Mutating a minibinder against a Methanobrevibacter PIN domain-containing protein

The target, a PIN domain-containing protein or one domain of it: MTKLLLDSSFIIALFRKNDGLHEKAVNNKDILTENDCYITYGILTEVITILGQKTKDISLVRLVYNYLKDNLNIINEGEIDMYNDNVFAIFEKYNKNNFKVGFIDCSQTIIYNEFNLDYIVSLDKGFKLFEEINLYKLK

The starting minibinder, 85 residues long: MKVVTMSFEEFKEYGDLLESLIKFLENRGKLELLPKARKVIIFFIDGDDPEIKKDLLVVEVFDEKDGKIASFLFEAENPRGYLRR

Modelled complex:
């Protein structure tokens, strides 16, 4: 079964109706049932925080929190040896003169490789900058 | 967010939703749980906005002890008229 690493951008767009990419995310909702989907605790933390801030709707946030726990594999990145140092090395590589990518974005490349995942699912065009990952083609 | 609660007997009247539940359970090898279904809660993510032509639903299905059997996504066309009138 195909193994997908989900970025915050896709999940937030999926559950926030006012997101500019909401319709695109919803058009791709079936990937969640047709594949083995993964997030990290860092992504969970980011999704819950941003969704709460943007929607101001604790009931929606609770629903999404439970949905993610019920349906996704959640990776504990704290179990990875030298995790933050390895992520920071990627961050340095891609942010020498311009700060084009976030620390969490860099962390996804580490997770992708560490767990031999097949694709990263993201709506953030910045992921195209990474050389050693495969991006999932969204409809 | 609009929320609708119904019995599983009422839920079975919505063929597309029932088919999605069956597919969800089959994909997880949990089709044996289907006879245990008793209550359904449906969450309309996009709300009751008359300008929205499609709505993302989260569908939760529970057994008689309120144990969650399924939690899946469904895209409803014409969300204002999709469920009963």
């Amino acid at each position: 079964m195909t193994k997908l690493l989900l970025d915050s951008s896709f999940i937030i767009a999926l559950f926030r109706k006012n997101d500019g990419l909401h319709e695109k995310a919803v058009n791709n909702k079936d990937i969640l049932t047709e594949n083995d989907c993964y997030i990290t605790y860092g992504i969970l933390t980011e999704v819950i925080t941003i969704l709460g801030q943007k929607t101001k709707d604790i009931s929606l946030v609770r629903l999404v929190y439970n949905y993610l726990k019920d349906n996704l594999n959640i990776i504990n990145e704290g179990e990875i040896d030298m995790y933050n140092d390895n992520v920071f090395a990627i961050f340095e590589k891609y942010n020498k003169n311009n700060f084009k990518v976030g620390f969490i974005d860099c962390s996804q490349t580490i997770i992708y490789n560490e767990f031999n995942l097949d694709y990263i699912v993201s709506l953030d065009k910045g992921f195209k900058l990474f050389e050693e990952i495969n991006l999932y083609k969204l409809k | 967010m609009k929320v609708v609660t119904m019995s599983f007997e009422e839920f079975k009247e919505y063929g597309d939703l029932l088919e999605s539940l069956i597919k969800f359970l089959e994909n997880r090898g949990k089709l044996e749980l289907l006879p245990k279904a008793r209550k359904v809660i449906i969450f309309f993510i996009d709300g009751d906005d008359p300008e929205i032509k499609k709505d993302l639903l989260v569908v939760e299905v529970f057994d008689e002890k309120d144990g969650k059997i399924a939690s899946f996504l469904f895209e409803a066309e014409n969300p204002r008229g999709y469920l009963r009138r």

The site is mostly helical. Binder strands and loops cover the target's hydrophobic L14, F15, V26, L60, L63 and Y67, and also meet its polar K17, K29, D70 and N71. Every structure and binding outcome here is computed, not measured. Each candidate is made from, and compared with, the best design so far, called the incumbent.

What does S71D/F74L do to the starting design?

Prediction: It is expected to bind far more weakly. Binder S71 makes a backbone hydrogen bond with target N71. Aspartate still bonds to that residue but brings a negative charge near target D70, a plausible source of repulsion. Binder position 74 only grazes target K29 either way, while binder M1 and L56 lose contact with target L63 and V26, respectively.

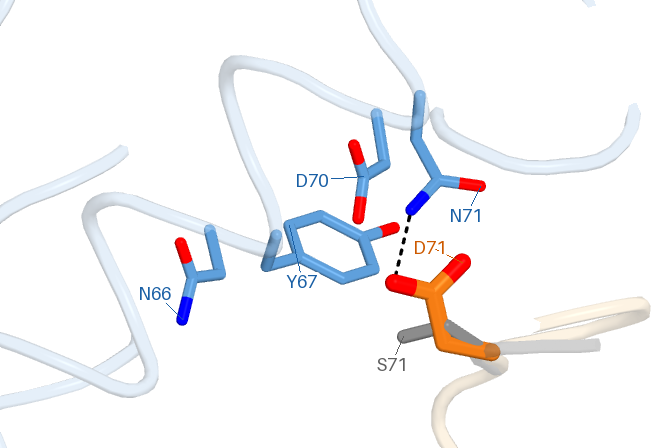
S71D, with the old side chain in gray, the new one in orange, and target N66, Y67, D70 and N71 in blue. In every panel, a dashed line is a polar contact in that particular model; the text counts only contacts that most of the models share.

How does V58L/L73Y fare?

Prediction: Computed affinity decreases sharply. In the incumbent, V58 rests on target L63, and L73 lies against target F15, K29 and Y67. The candidate cannot be placed reliably on the target. The larger side chains may crowd the interface, but neither can be blamed individually.

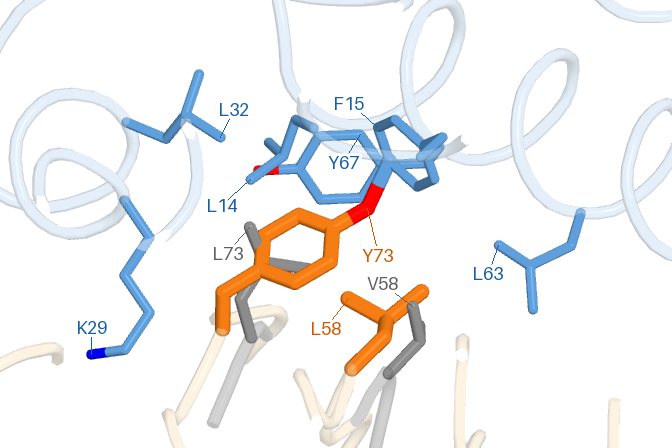
V58L/L73Y with target L14, F15, K29, L32, L63 and Y67.

What follows from E60H/F74Y?

Prediction: Modelled binding is much weaker. Before and after, binder position 60 only brushes target L63, as 74 does target K29. Elsewhere, binder D46 loses its hydrogen bond and packing with target H22, and binder L56 parts from target V26. The local contacts do not explain the drop, though these losses suggest a shifted fit.

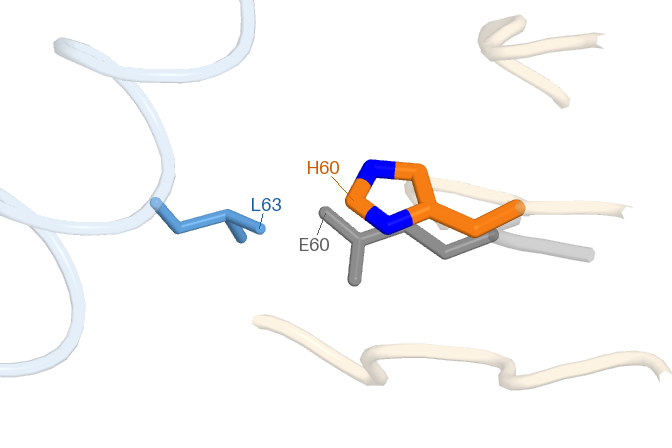
E60H beside target L63.

What is the effect of M1H/V58I?

Prediction: Expected affinity decreases greatly. Binder M1, in a loop, lies across target S59, L60 and L63, sharing the last with binder V58. Histidine is more polar and less flexible than methionine, and isoleucine adds bulk. Either might disturb this patch, but there is no dependable model of the new complex.

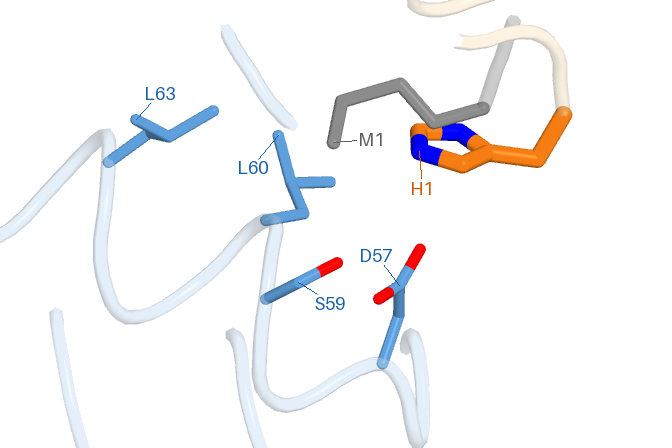
M1H with target D57, S59, L60 and L63.

How does L56E/F74M compare?

Prediction: This candidate is predicted to bind far more weakly. L56, on binder strand 3, covers target L14, F15 and V26, whereas binder F74 hardly reaches target K29. The new binding arrangement is uncertain. Placing a carboxylate against hydrocarbon is the likelier cost, although the mutations are not separated.

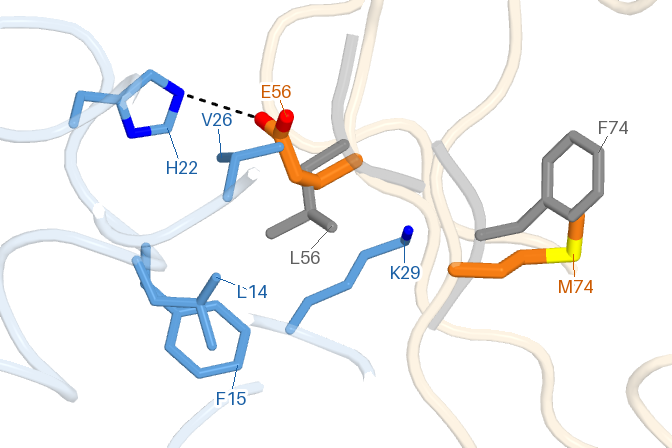
L56E/F74M with target L14, F15, H22, V26 and K29.

What happens with E13K/E26K?

Prediction: Computed affinity increases, and this candidate becomes the incumbent. The positions, on binder helices 1 and 2, have no consistent target contact before or after, though binder L73 gains contact with target L14. Swapping two acids for two bases may improve longer-range electrostatics or adjust the fold; no direct contact explains the gain.

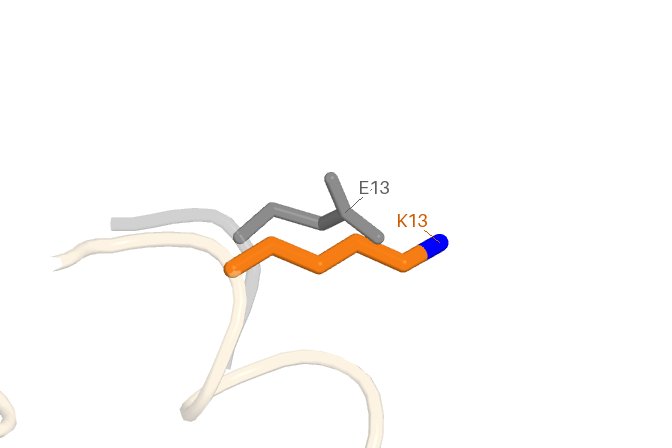
E13K, with no target residue near enough to draw.

What does F43H change?

Prediction: Expected affinity is about the same, so the incumbent stays. On binder strand 2, either ring sits against target L63, although binder I45 loses touch with target L60. This contact seems to tolerate a smaller, more polar ring.

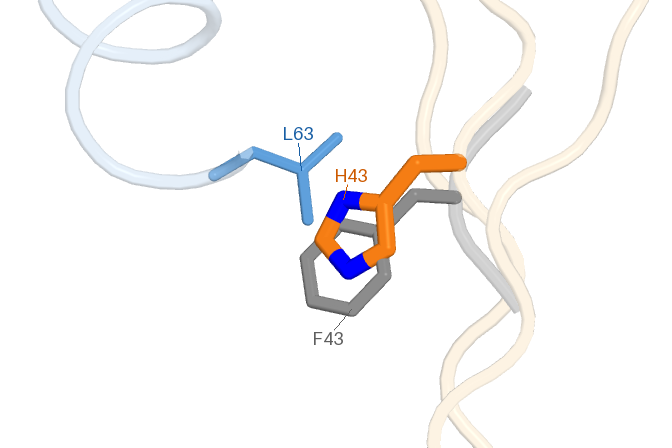
F43H next to target L63.

Where does R28Y/D49W lead?

Prediction: The candidate is modelled as binding much more weakly. R28, on binder helix 2, hydrogen-bonds to the target's L32 backbone and to its N71; tyrosine keeps only the backbone bond. D49, in a binder loop, forms a salt bridge with target K17, while tryptophan finds no lasting partner. Binder N27 and L73 also lose target T33 and L14, respectively. Either broken polar link could contribute.

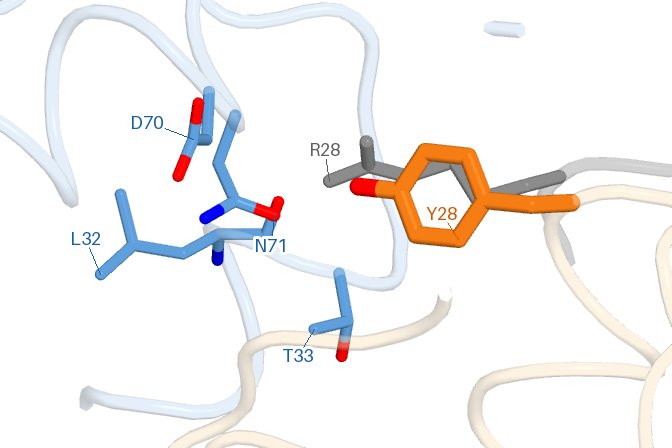
R28Y with target L32, T33, D70 and N71.

What comes of L56G?

Prediction: Modelled affinity decreases steeply. The incumbent's leucine nestles against target L14 and F15. Glycine removes that side chain, and no trustworthy bound position emerges. This single mutation points to a need for hydrophobic cover here, though glycine may also loosen the strand.

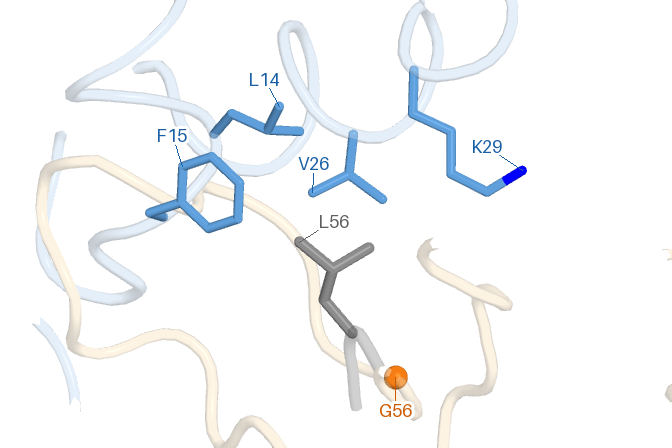
L56G laid onto the incumbent's pose, with target L14, F15, V26 and K29.

How does N27R/E75L perform?

Prediction: Computed binding is essentially unchanged, and neither mutation is kept. On binder helix 2, N27 touches target T33, and arginine reaches target E34 too. On strand 4, leucine adds target K29 to the glutamate's contact with target V26. Binder L73 loses target L14, however, so gains and losses may cancel.

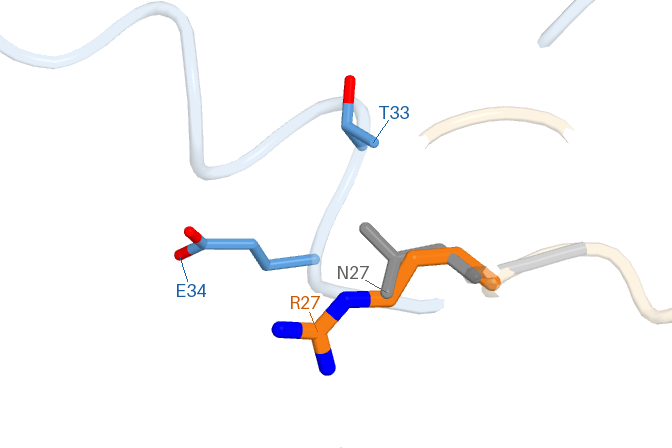
N27R alongside target T33 and E34.

What about R28E?

Prediction: Far weaker binding is expected. Arginine donates hydrogen bonds to the target's L32 backbone and N71, whereas glutamate holds no steady contact. Binder N27 and L73 again lose target T33 and L14. Together with the tyrosine candidate, this suggests that arginine's reach and multiple donor groups help anchor helix 2.

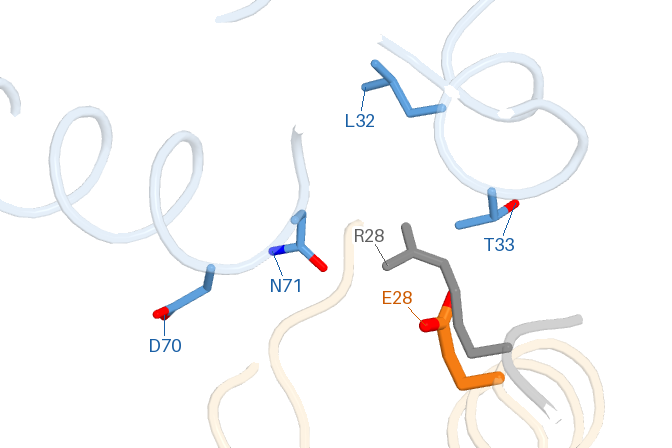
R28E with target L32, T33, D70 and N71.

What results from V58W/E75I?

Prediction: Expected affinity decreases by a wide margin. Binder V58 meets only target L63, while tryptophan extends to target N66 and Y67. Isoleucine keeps target V26 and adds K29. Other contacts rearrange: binder R28 and S71 gain hydrogen bonds, binder I45 trades target F15 for L63, and binder M1 and N27 lose target L60 and T33. The bulky ring may push the binder out of its earlier fit, so new contacts need not mean improvement.

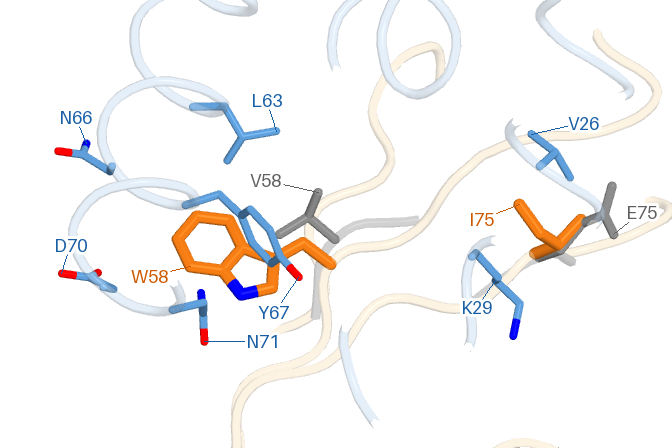
V58W/E75I with target V26, K29, L63, N66, Y67, D70 and N71.

How does L56V/L73E turn out?

Prediction: It is predicted to bind much more weakly. Both binder leucines cover target L14 and F15, and L73 also meets target K29 and Y67. The candidate has no reliable placement. Shortening one leucine and replacing the other with an acid probably undermines their shared hydrophobic patch, despite the target lysine nearby.

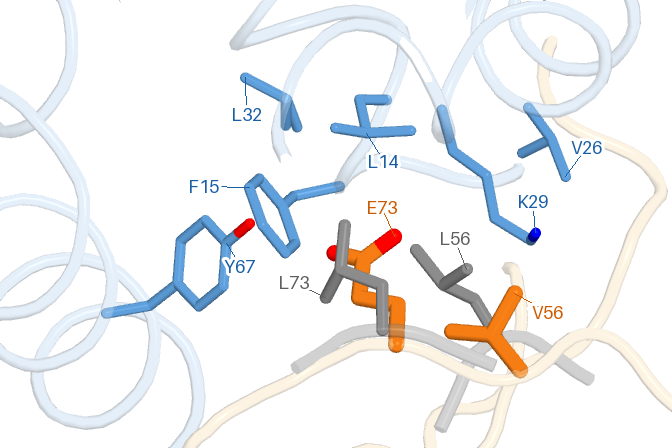
L56V/L73E laid onto the incumbent's pose, with target L14, F15, V26, K29, L32 and Y67.

What does N27F/L83Q bring?

Prediction: The candidate is expected to bind more tightly, and both mutations carry forward. Binder N27 touches target T33, while phenylalanine spans target T33 and E34. Binder loop position 83 has no regular target contact either way. A broad ring may suit the carbon-rich parts of those target side chains, but arginine reaches them too, and a contribution from L83Q cannot be excluded.

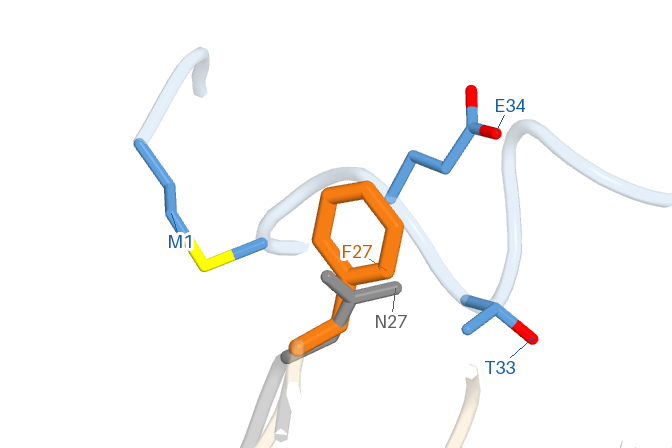
N27F with target M1, T33 and E34.

How does F27H/L56Y compare with the incumbent?

Prediction: Modelled affinity decreases substantially. Histidine retains the phenylalanine's contacts with target T33 and E34. At binder position 56, tyrosine keeps target L14 but exchanges F15 for V26. Binder K23 loses its salt bridge to target D30, and binder I45 leaves target L60. A poorly fitting tyrosine is plausible, though histidine may share the cost.

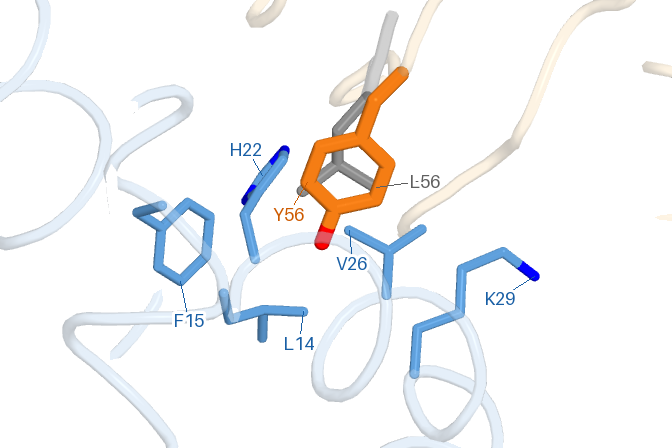
L56Y with target L14, F15, H22, V26 and K29.

What is the outcome of K23R/E75K?

Prediction: Computed binding is weaker. On binder helix 2, arginine preserves K23's salt bridges to target D30 and E34 and adds packing against the latter. Lysine at binder position 75 keeps target V26, adds target K29 and hydrogen-bonds to target N27. These added contacts do not explain the decline; a positive charge beside target K29 might.

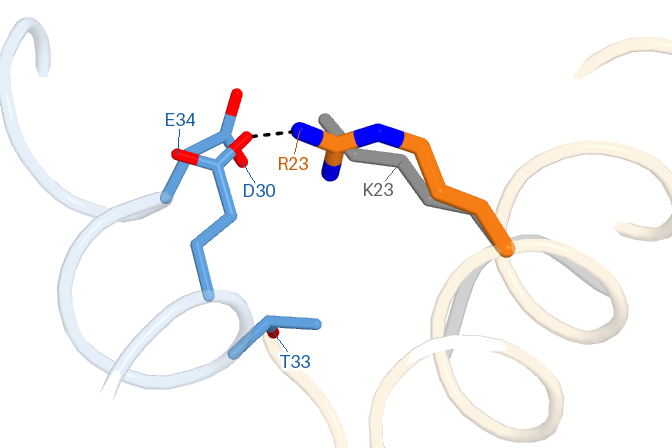
K23R near target D30, T33 and E34.

What does E75Y do?

Prediction: Expected affinity increases, making this the new incumbent. Binder E75 touches target V26, while tyrosine lies against both V26 and K29. Leucine, isoleucine and lysine reach the same pair in candidates that do not improve, but each comes with another mutation. Here the gain belongs to tyrosine, perhaps because its flat ring suits the valine and the lysine's hydrocarbon stem.

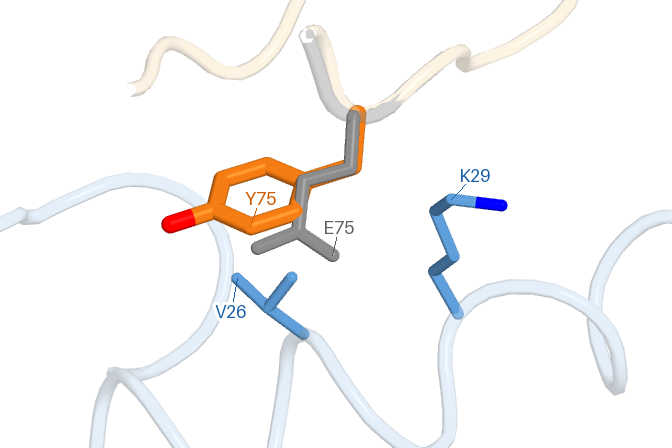
E75Y beside target V26 and K29.

How does F43H/E51D fare?

Prediction: Modelled affinity holds roughly level, and the incumbent remains. Histidine again preserves binder F43's contact with target L63, and neither acid at binder loop position 51 steadily engages the target. The ring swap once more appears tolerated.

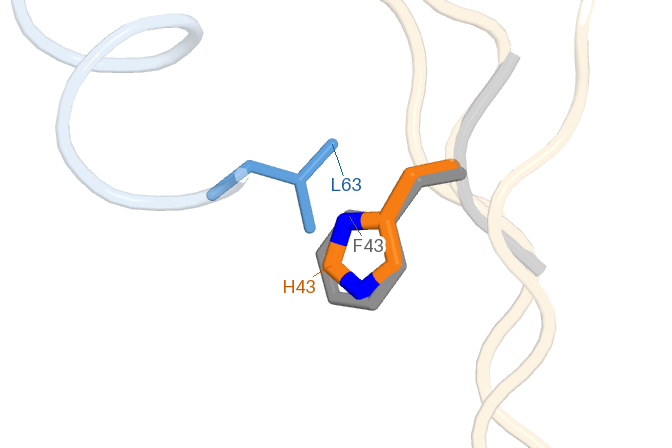
F43H with target L63.

The best design carries E13K/E26K/N27F/E75Y/L83Q. It is predicted to bind far more tightly than the start, with a confidently modelled interface.

Its sequence: MKVVTMSFEEFKKYGDLLESLIKFLKFRGKLELLPKARKVIIFFIDGDDPEIKKDLLVVEVFDEKDGKIASFLFYAENPRGYQRR

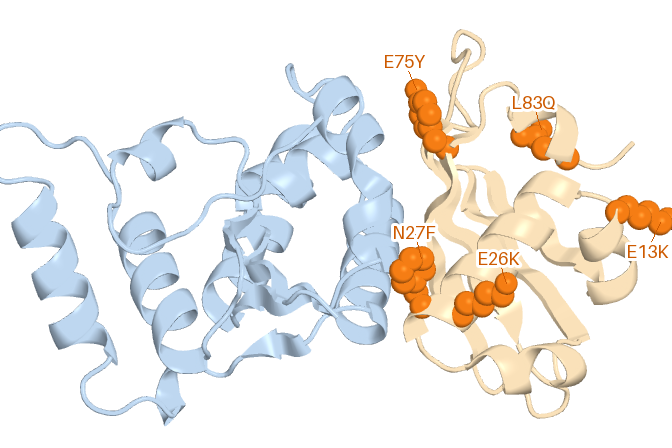
The whole final complex, with the target pale blue, the binder pale orange and side chains that differ from the start as orange spheres.

The predictions favor a hydrophobic center of moderately sized side chains: binder L56 and L73 over target L14 and F15, and binder V58 on target L63, supported by binder M1 and I45. Binder position 43 accepts phenylalanine or histidine. Beside this center, they favor tyrosine at 75 against target V26 and K29 and, less certainly, phenylalanine at 27 against target T33 and E34.

The favored polar contacts link binder R28 to the target's L32 backbone and N71, and binder S71 to that same asparagine. Salt bridges join binder K23 to target D30 and E34, binder D46 and D49 to target K17, and binder K68 to target D70. Lysines at binder positions 13 and 26 are favored as a pair, apparently indirectly.

The clearest things to avoid are removing the binder's side chain at 56 and reversing its charge at 28. With less certainty, because the mutations come in pairs, the predictions also disfavor acids or tyrosines at 56 and 73, anything larger than valine at 58, and new like charges beside target D70 or K29.